The target is the leucine-responsive regulatory protein from Actinomycetes.

Target sequence: MAAALDDVDHAIIELLRADGRMSIRAVAAQAHISRANAYARLDRLRGQGVIRGFTAVIDHEKYGKGLAAYVSVRIEQHSWERFRDYLRDIPEVDHAALVSGDVDLLLLVRVADAAALRTFVLERLQRIPEVRSTQTMFILDEPTLQGPR

Starting minibinder sequence: SDEFYERVQRVAEELERENAEVVLFPVEFPDAGESFYFIFYRRDGEYHVIVLQKNASGSSQFGYTLSKERFDRLKRALQ

All structures and changes in binding described here are computational predictions, and none has been confirmed by measurement.

The first variant changes binder Phe29 to Met and Asp31 to Glu, and is predicted to improve binding over the starting design. On the binder's first strand, Phe29 lies against target Leu117, Arg118 and Thr136, whereas Met29 keeps Arg118 and shifts to Val121 and Leu122. In the adjoining loop, Glu31 rests on target Leu122, which the shorter Asp only grazes. Better coverage of this helical patch may explain the gain, though neither mutation is tested alone. This variant becomes the reference, the design on which further mutations are made and judged.

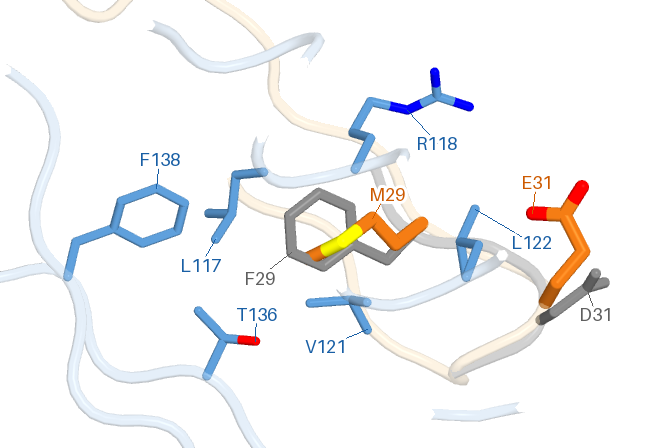
Phe29 to Met and Asp31 to Glu, with old side chains in gray, new ones in orange, and target residues including Arg118, Val121 and Leu122 in blue. The close-ups each come from a single predicted structure, whose polar contacts are dashed; some don't hold up in repeat predictions, and the text doesn't count them.

Changing binder Ala32 to Tyr and Leu78 to Tyr is predicted to be highly damaging. Tyr32 settles against target Leu122 and Gln126, which Ala hardly reaches, and Tyr78, on the second helix, adds target Phe138 to the existing contact with Leu67. Binder Glu31, however, loses target Leu122. The bulky rings may disturb the surrounding fit even as they add contacts, and neither is kept.

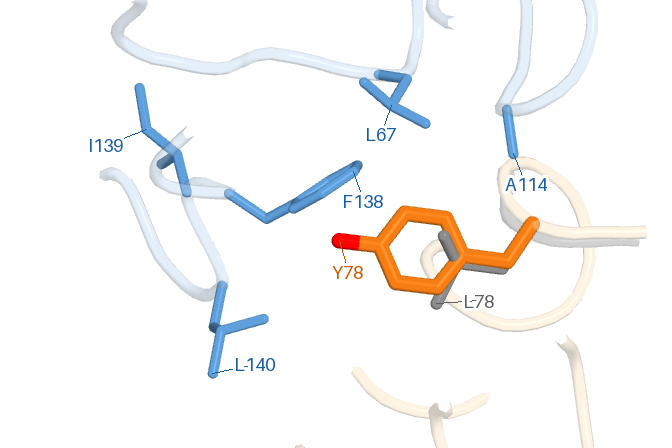
Leu78 to Tyr, with target Leu67, Ala114, Phe138, Ile139 and Leu140.

With binder Phe38 to Leu and Leu66 to Tyr, the modelled interaction gets much weaker. Phe38, on the second strand, sits against target Phe138, but Leu only brushes it. Tyr66, on the fourth strand, gains packing and a hydrogen bond to the backbone at target Leu140, while binder Ala77 loses its backbone hydrogen bond to target Ala114. The lost aromatic pairing and backbone bond plausibly outweigh what Tyr adds.

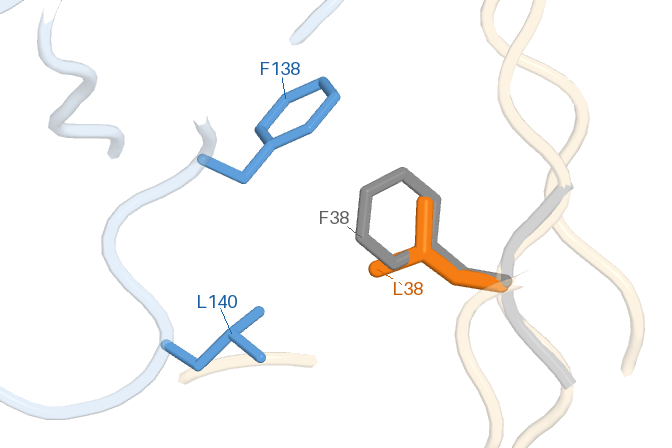
Phe38 to Leu, beside target Phe138 and Leu140.

Binder Met29 to Trp, paired with Arg76 to Tyr, is predicted to be neutral. Trp29 spreads over target Leu117, Arg118, Val121, Thr136 and Phe138, but Tyr76 gives up the salt bridge from the second helix to target Glu61. Binder Val27 also loses target Phe138, and binder Glu28 loses its backbone hydrogen bond to target Arg118. Gains and losses may cancel, and the reference stays.

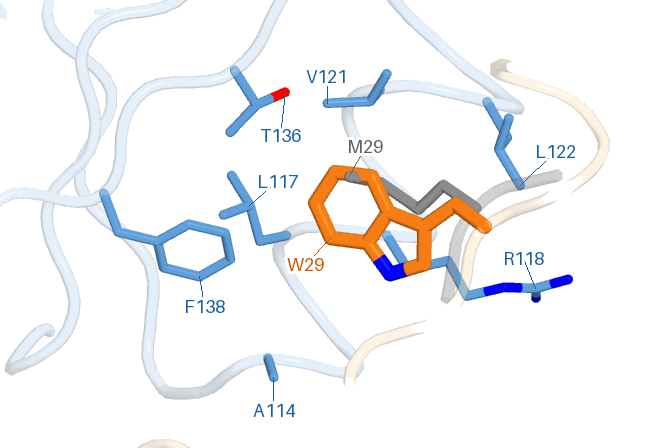
Met29 to Trp, among target residues including Leu117, Arg118, Val121, Thr136 and Phe138.

A variant carrying binder Ala32 to Ile and Ser57 to Asn outperforms the reference in silico. Both positions lie in loops. Ile32 turns a glancing approach into packing against target Leu122 and Gln126, while Asn57 just reaches target Gln135, where Ser had no lasting contact. The branched hydrophobic side chain seems the likelier contributor, but the pair is not separated, and Tyr32 reached the same partners in a variant that fared badly. Both mutations enter the reference.

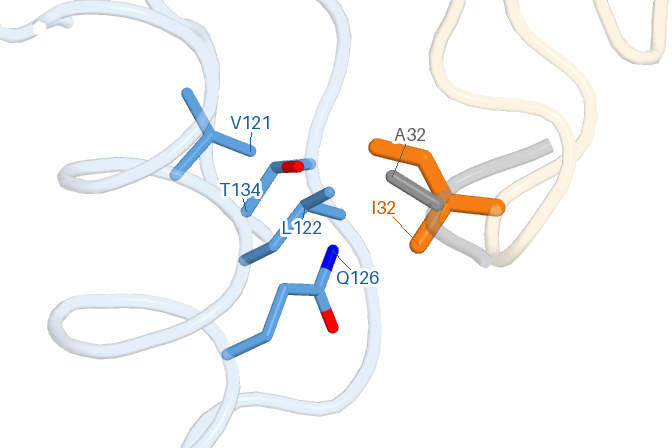
Ala32 to Ile, with target Val121, Leu122, Gln126 and Thr134.

Mutating binder Leu66 to Lys and Ala77 to Val is predicted to impair binding. Lys66 forms a hydrogen bond to the backbone of target Leu140, a residue that Leu66 only skims. Val77 retains the contacts with target Leu67 and Ala114 and adds Gly66. Around target Leu140, binder Phe62 comes into contact and binder Leu74 drops away. That rearrangement may be unfavorable, though the contacts give no clear cause, and the variant is set aside.

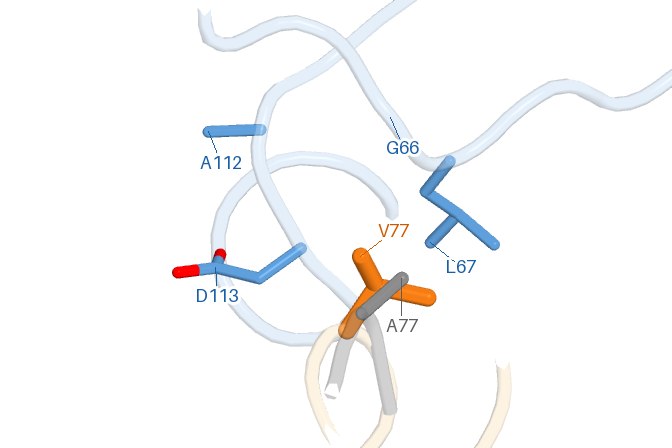
Ala77 to Val, with target Gly66, Leu67, Ala112 and Asp113.

On the binder's second helix, Arg73 to Gln together with Ala77 to Arg is predicted to be beneficial. Gln73 still leans on target Glu61 but surrenders the salt bridges to Asp59 and Glu61. Arg77 takes up the pairing with target Glu61, donates hydrogen bonds to the backbones of Glu61 and Ala112, and lies along Gly64 and Gly66, while preserving the Leu67 and Ala114 contacts. A long, positive side chain appears better placed here, where it reaches both an acid and backbone carbonyls. This variant is the new reference.

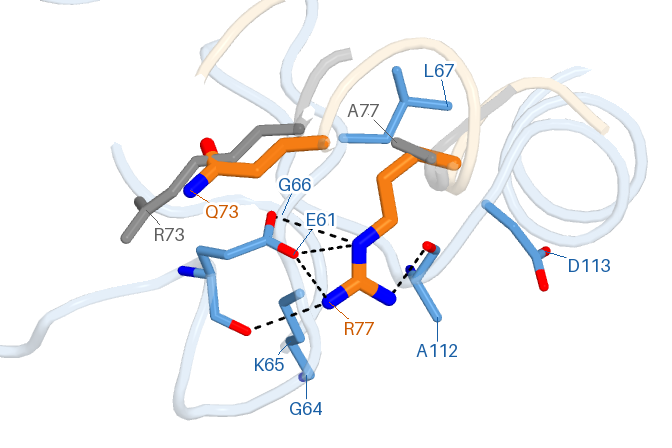
Ala77 to Arg and Arg73 to Gln, with target residues including Glu61, Gly64, Gly66, Leu67 and Ala112.

Binder Leu15 to His and Phe62 to Arg are predicted to be tolerated as a pair, with no gain. Position 15 is on the first helix and position 62 on the fourth strand. Neither engages the target steadily before or after mutation, which fits the outcome, and the reference is retained.

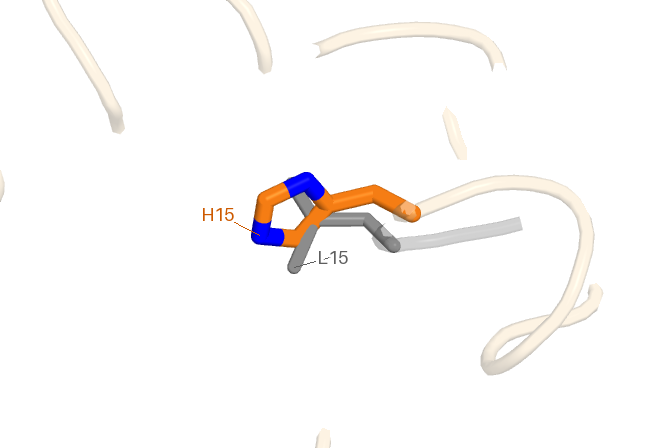
Leu15 to His, with no target residue near enough to show.

Replacing binder residues on the third strand, Ile50 to Val and Gln53 to Val, leaves the modelled interaction about the same. Val generally suits a strand, but neither the old nor the new side chains have a stable target partner here. Neither mutation is carried forward.

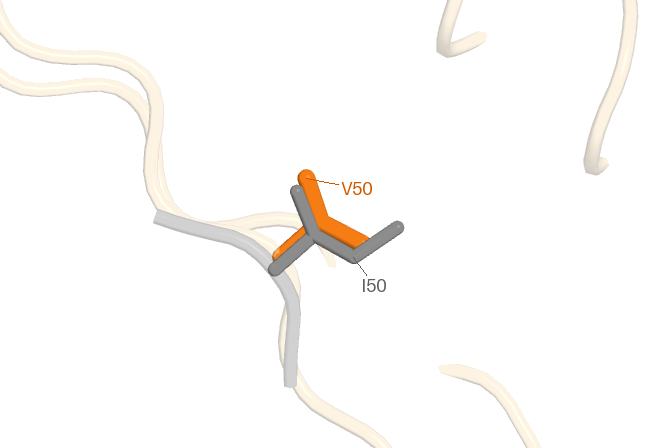
Ile50 to Val, with no target residue within drawing range.

The combination of binder Phe38 to Val and Gln73 to Val is predicted to be strongly deleterious. Val38 loses contact with target Phe138, while Val73 still touches target Glu61. Binder Arg77 slips off target Gly64, and a new hydrogen bond from binder Asn57 to target Gln135 evidently does not compensate. As with Leu38, a smaller side chain accompanies a large setback, suggesting that this site needs the reach of the ring.

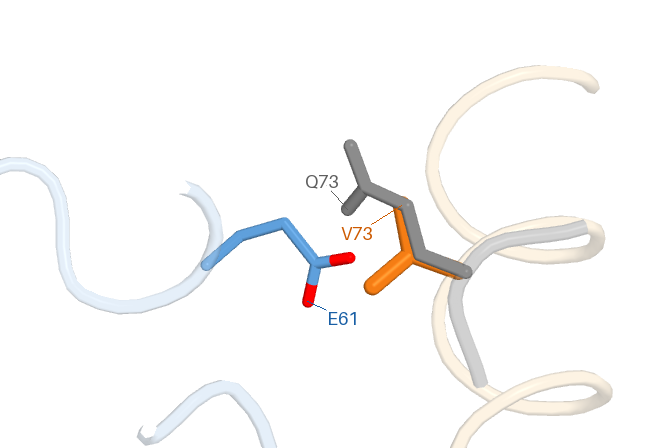
Gln73 to Val, beside target Glu61.

Binder Val27 to Ile with Phe62 to Arg is predicted to be neutral. On the first strand, Ile27 meets the same target residues as Val, namely Ala114, Arg118 and Phe138, so its extra carbon finds no new partner. Position 62 again makes no persistent contact, and the reference stands.

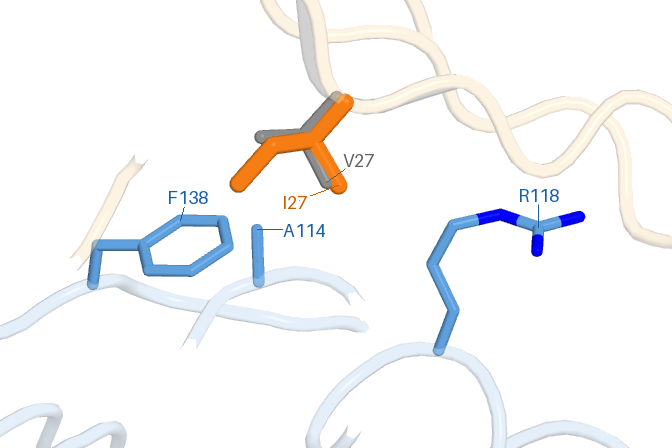
Val27 to Ile, with target Ala114, Arg118 and Phe138.

When binder Glu31 to Asp is combined with Glu34 to Asp, the variant underperforms severely in silico. Glu34, on the second strand, lies against target Gln135 and Thr136 and hydrogen bonds to the backbone and side chain of Thr136. Asp34 only skims this strand, and Asp31 likewise retreats from target Leu122, although binder Met29 picks up target Leu117. Both mutations preserve charge while shortening the side chain, so lost reach is the likely cause.

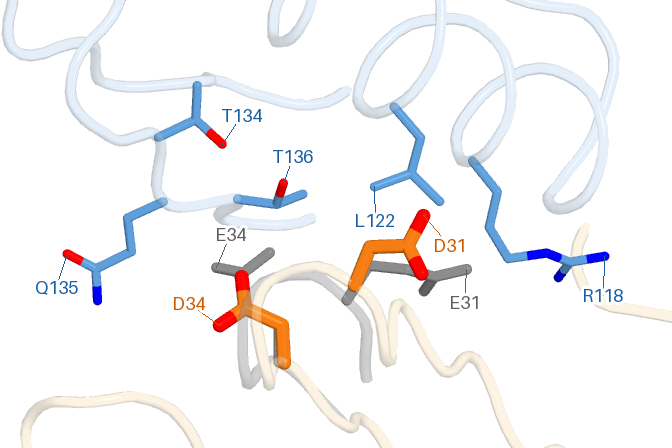
Glu34 to Asp and Glu31 to Asp, with target Arg118, Leu122, Thr134, Gln135 and Thr136.

Introducing binder Leu15 to Tyr and Glu21 to Asn has essentially no effect on predicted binding. These helix and loop positions lack steady target contacts in either form, so the added ring and the removed charge probably have little to act on. The reference is unchanged.

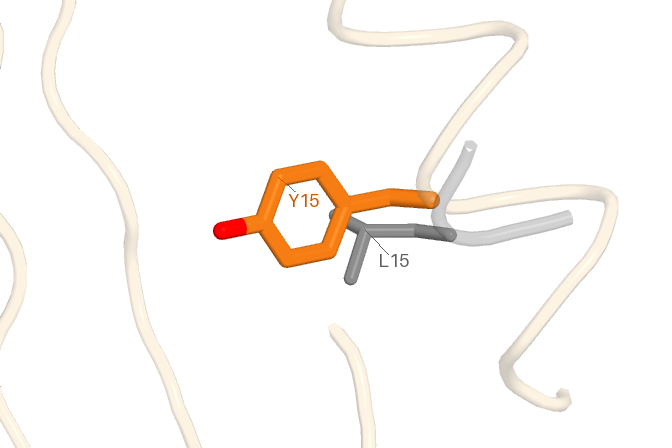
Leu15 to Tyr, with no target residue close enough to appear.

Binder Met29 to Gln plus Gln73 to His is predicted to impair binding greatly. Gln29 keeps target Arg118 but leaves the hydrophobic Val121 and Leu122. His73 adds hydrogen bonds to target Glu61 and the Gly66 backbone, and binder Arg70 gains a salt bridge with target Asp141. Meanwhile, binder Val27 and Val51 lose target Arg118 and Leu140, respectively, and binder Arg77 loses its bond to the target Glu61 backbone. The new polar contacts seem a poor exchange for the lost packing, and the variant is dropped.

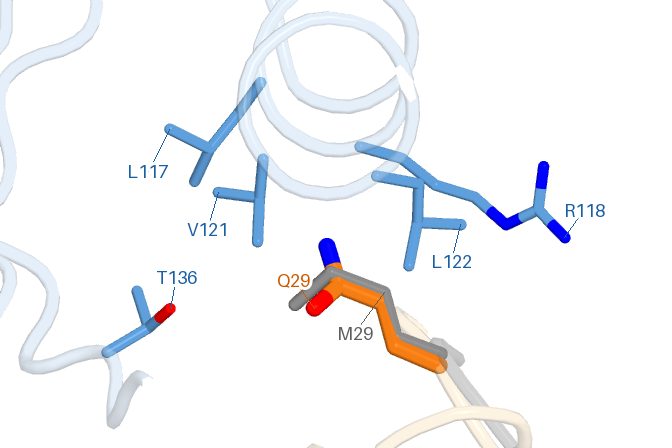
Met29 to Gln, with target Leu117, Arg118, Val121, Leu122 and Thr136.

With binder Glu28 to Trp and Glu34 to Asp, the modelled interaction becomes far weaker. Position 28, on the first strand, bonds to target Arg118 through the backbone, and Trp preserves this. Asp34 again forfeits the hydrogen bonds to target Thr136 and the close fit against that strand. The recurrence points to Glu34 as important, although a cost from Trp28 cannot be excluded.

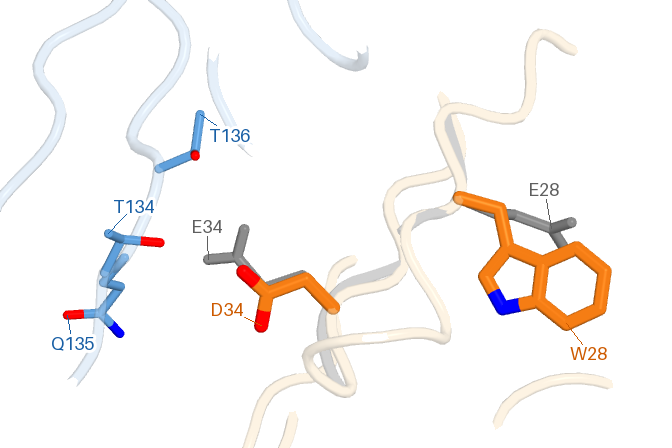
Glu34 to Asp and Glu28 to Trp, with target Thr134, Gln135 and Thr136.

Changing binder Arg70 to Ser and Gln73 to Phe, both on the second helix, is predicted to be damaging. Arg70 bonds to the backbone of target Leu140 and rests on Asp141, whereas Ser70 offers only a hydrogen bond to Asp141. Phe73 touches target Gly66 as well as Glu61, but binder Arg77 loses target Gly64 and its bond to the Glu61 backbone, and binder Val51 loses target Leu140. As with His73, a ring here may crowd Arg77. Neither mutation is adopted.

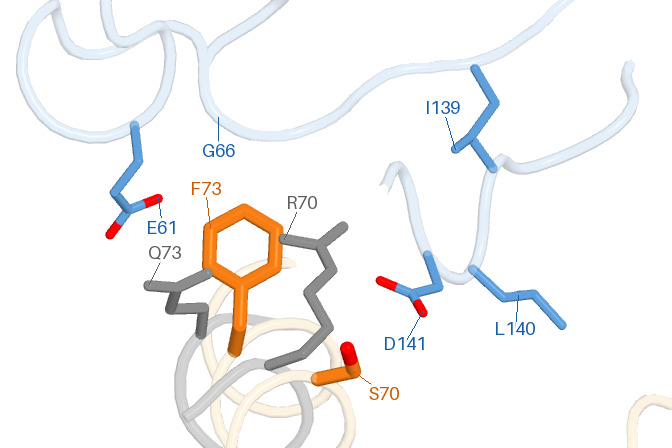
Arg70 to Ser and Gln73 to Phe, with target Glu61, Gly66, Ile139, Leu140 and Asp141.

The best design overall carries Phe29 to Met, Asp31 to Glu, Ala32 to Ile, Ser57 to Asn, Arg73 to Gln and Ala77 to Arg. It far outperforms the starting design in silico, and its interface is predicted with confidence.

Final minibinder sequence: SDEFYERVQRVAEELERENAEVVLFPVEMPEIGESFYFIFYRRDGEYHVIVLQKNANGSSQFGYTLSKERFDQLKRRLQ

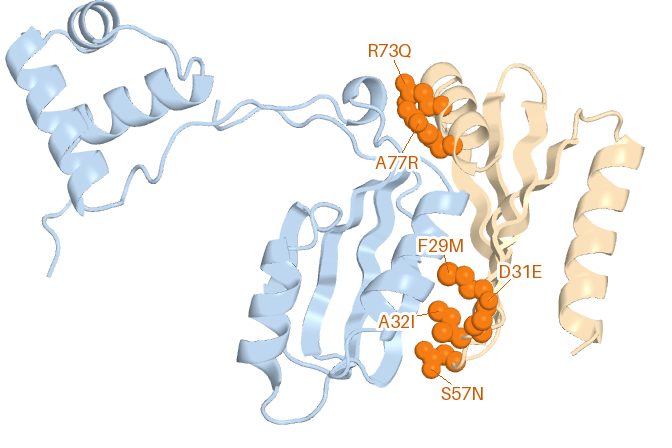
The whole final complex, with the target in pale blue, the binder in pale orange and the side chains that differ from the start as orange spheres.

Against this target, the predictions favor hydrophobic coverage joined to polar side chains long enough to reach the target backbone. Because mutations come in pairs, preferences at single positions remain inferences. The target helix bearing Arg118, Val121, Leu122 and Gln126 suits a hydrophobic residue such as Met at binder position 29, with Glu at 31 and Ile at 32. Target Phe138 is surrounded by binder Val27, Phe36, Phe38 and Leu78, with Ile tolerated at 27, while target Leu140 is covered by binder Val51, Tyr64 and Leu74.

The favored polar anchors are binder Glu34 against target Thr136, binder Arg70 against target Leu140 and Asp141, and binder Arg77 against target Glu61 and the nearby loops, supported by binder Gln73 and Arg76. The predictions argue against shortening binder Glu34, shrinking Phe38, making position 29 polar, placing a ring at 73 or installing Tyr at both 32 and 78. They also disfavor gaining a hydrogen bond at the expense of established contacts, as with Tyr or Lys at binder position 66, and they show no benefit from the mutations tried away from the interface.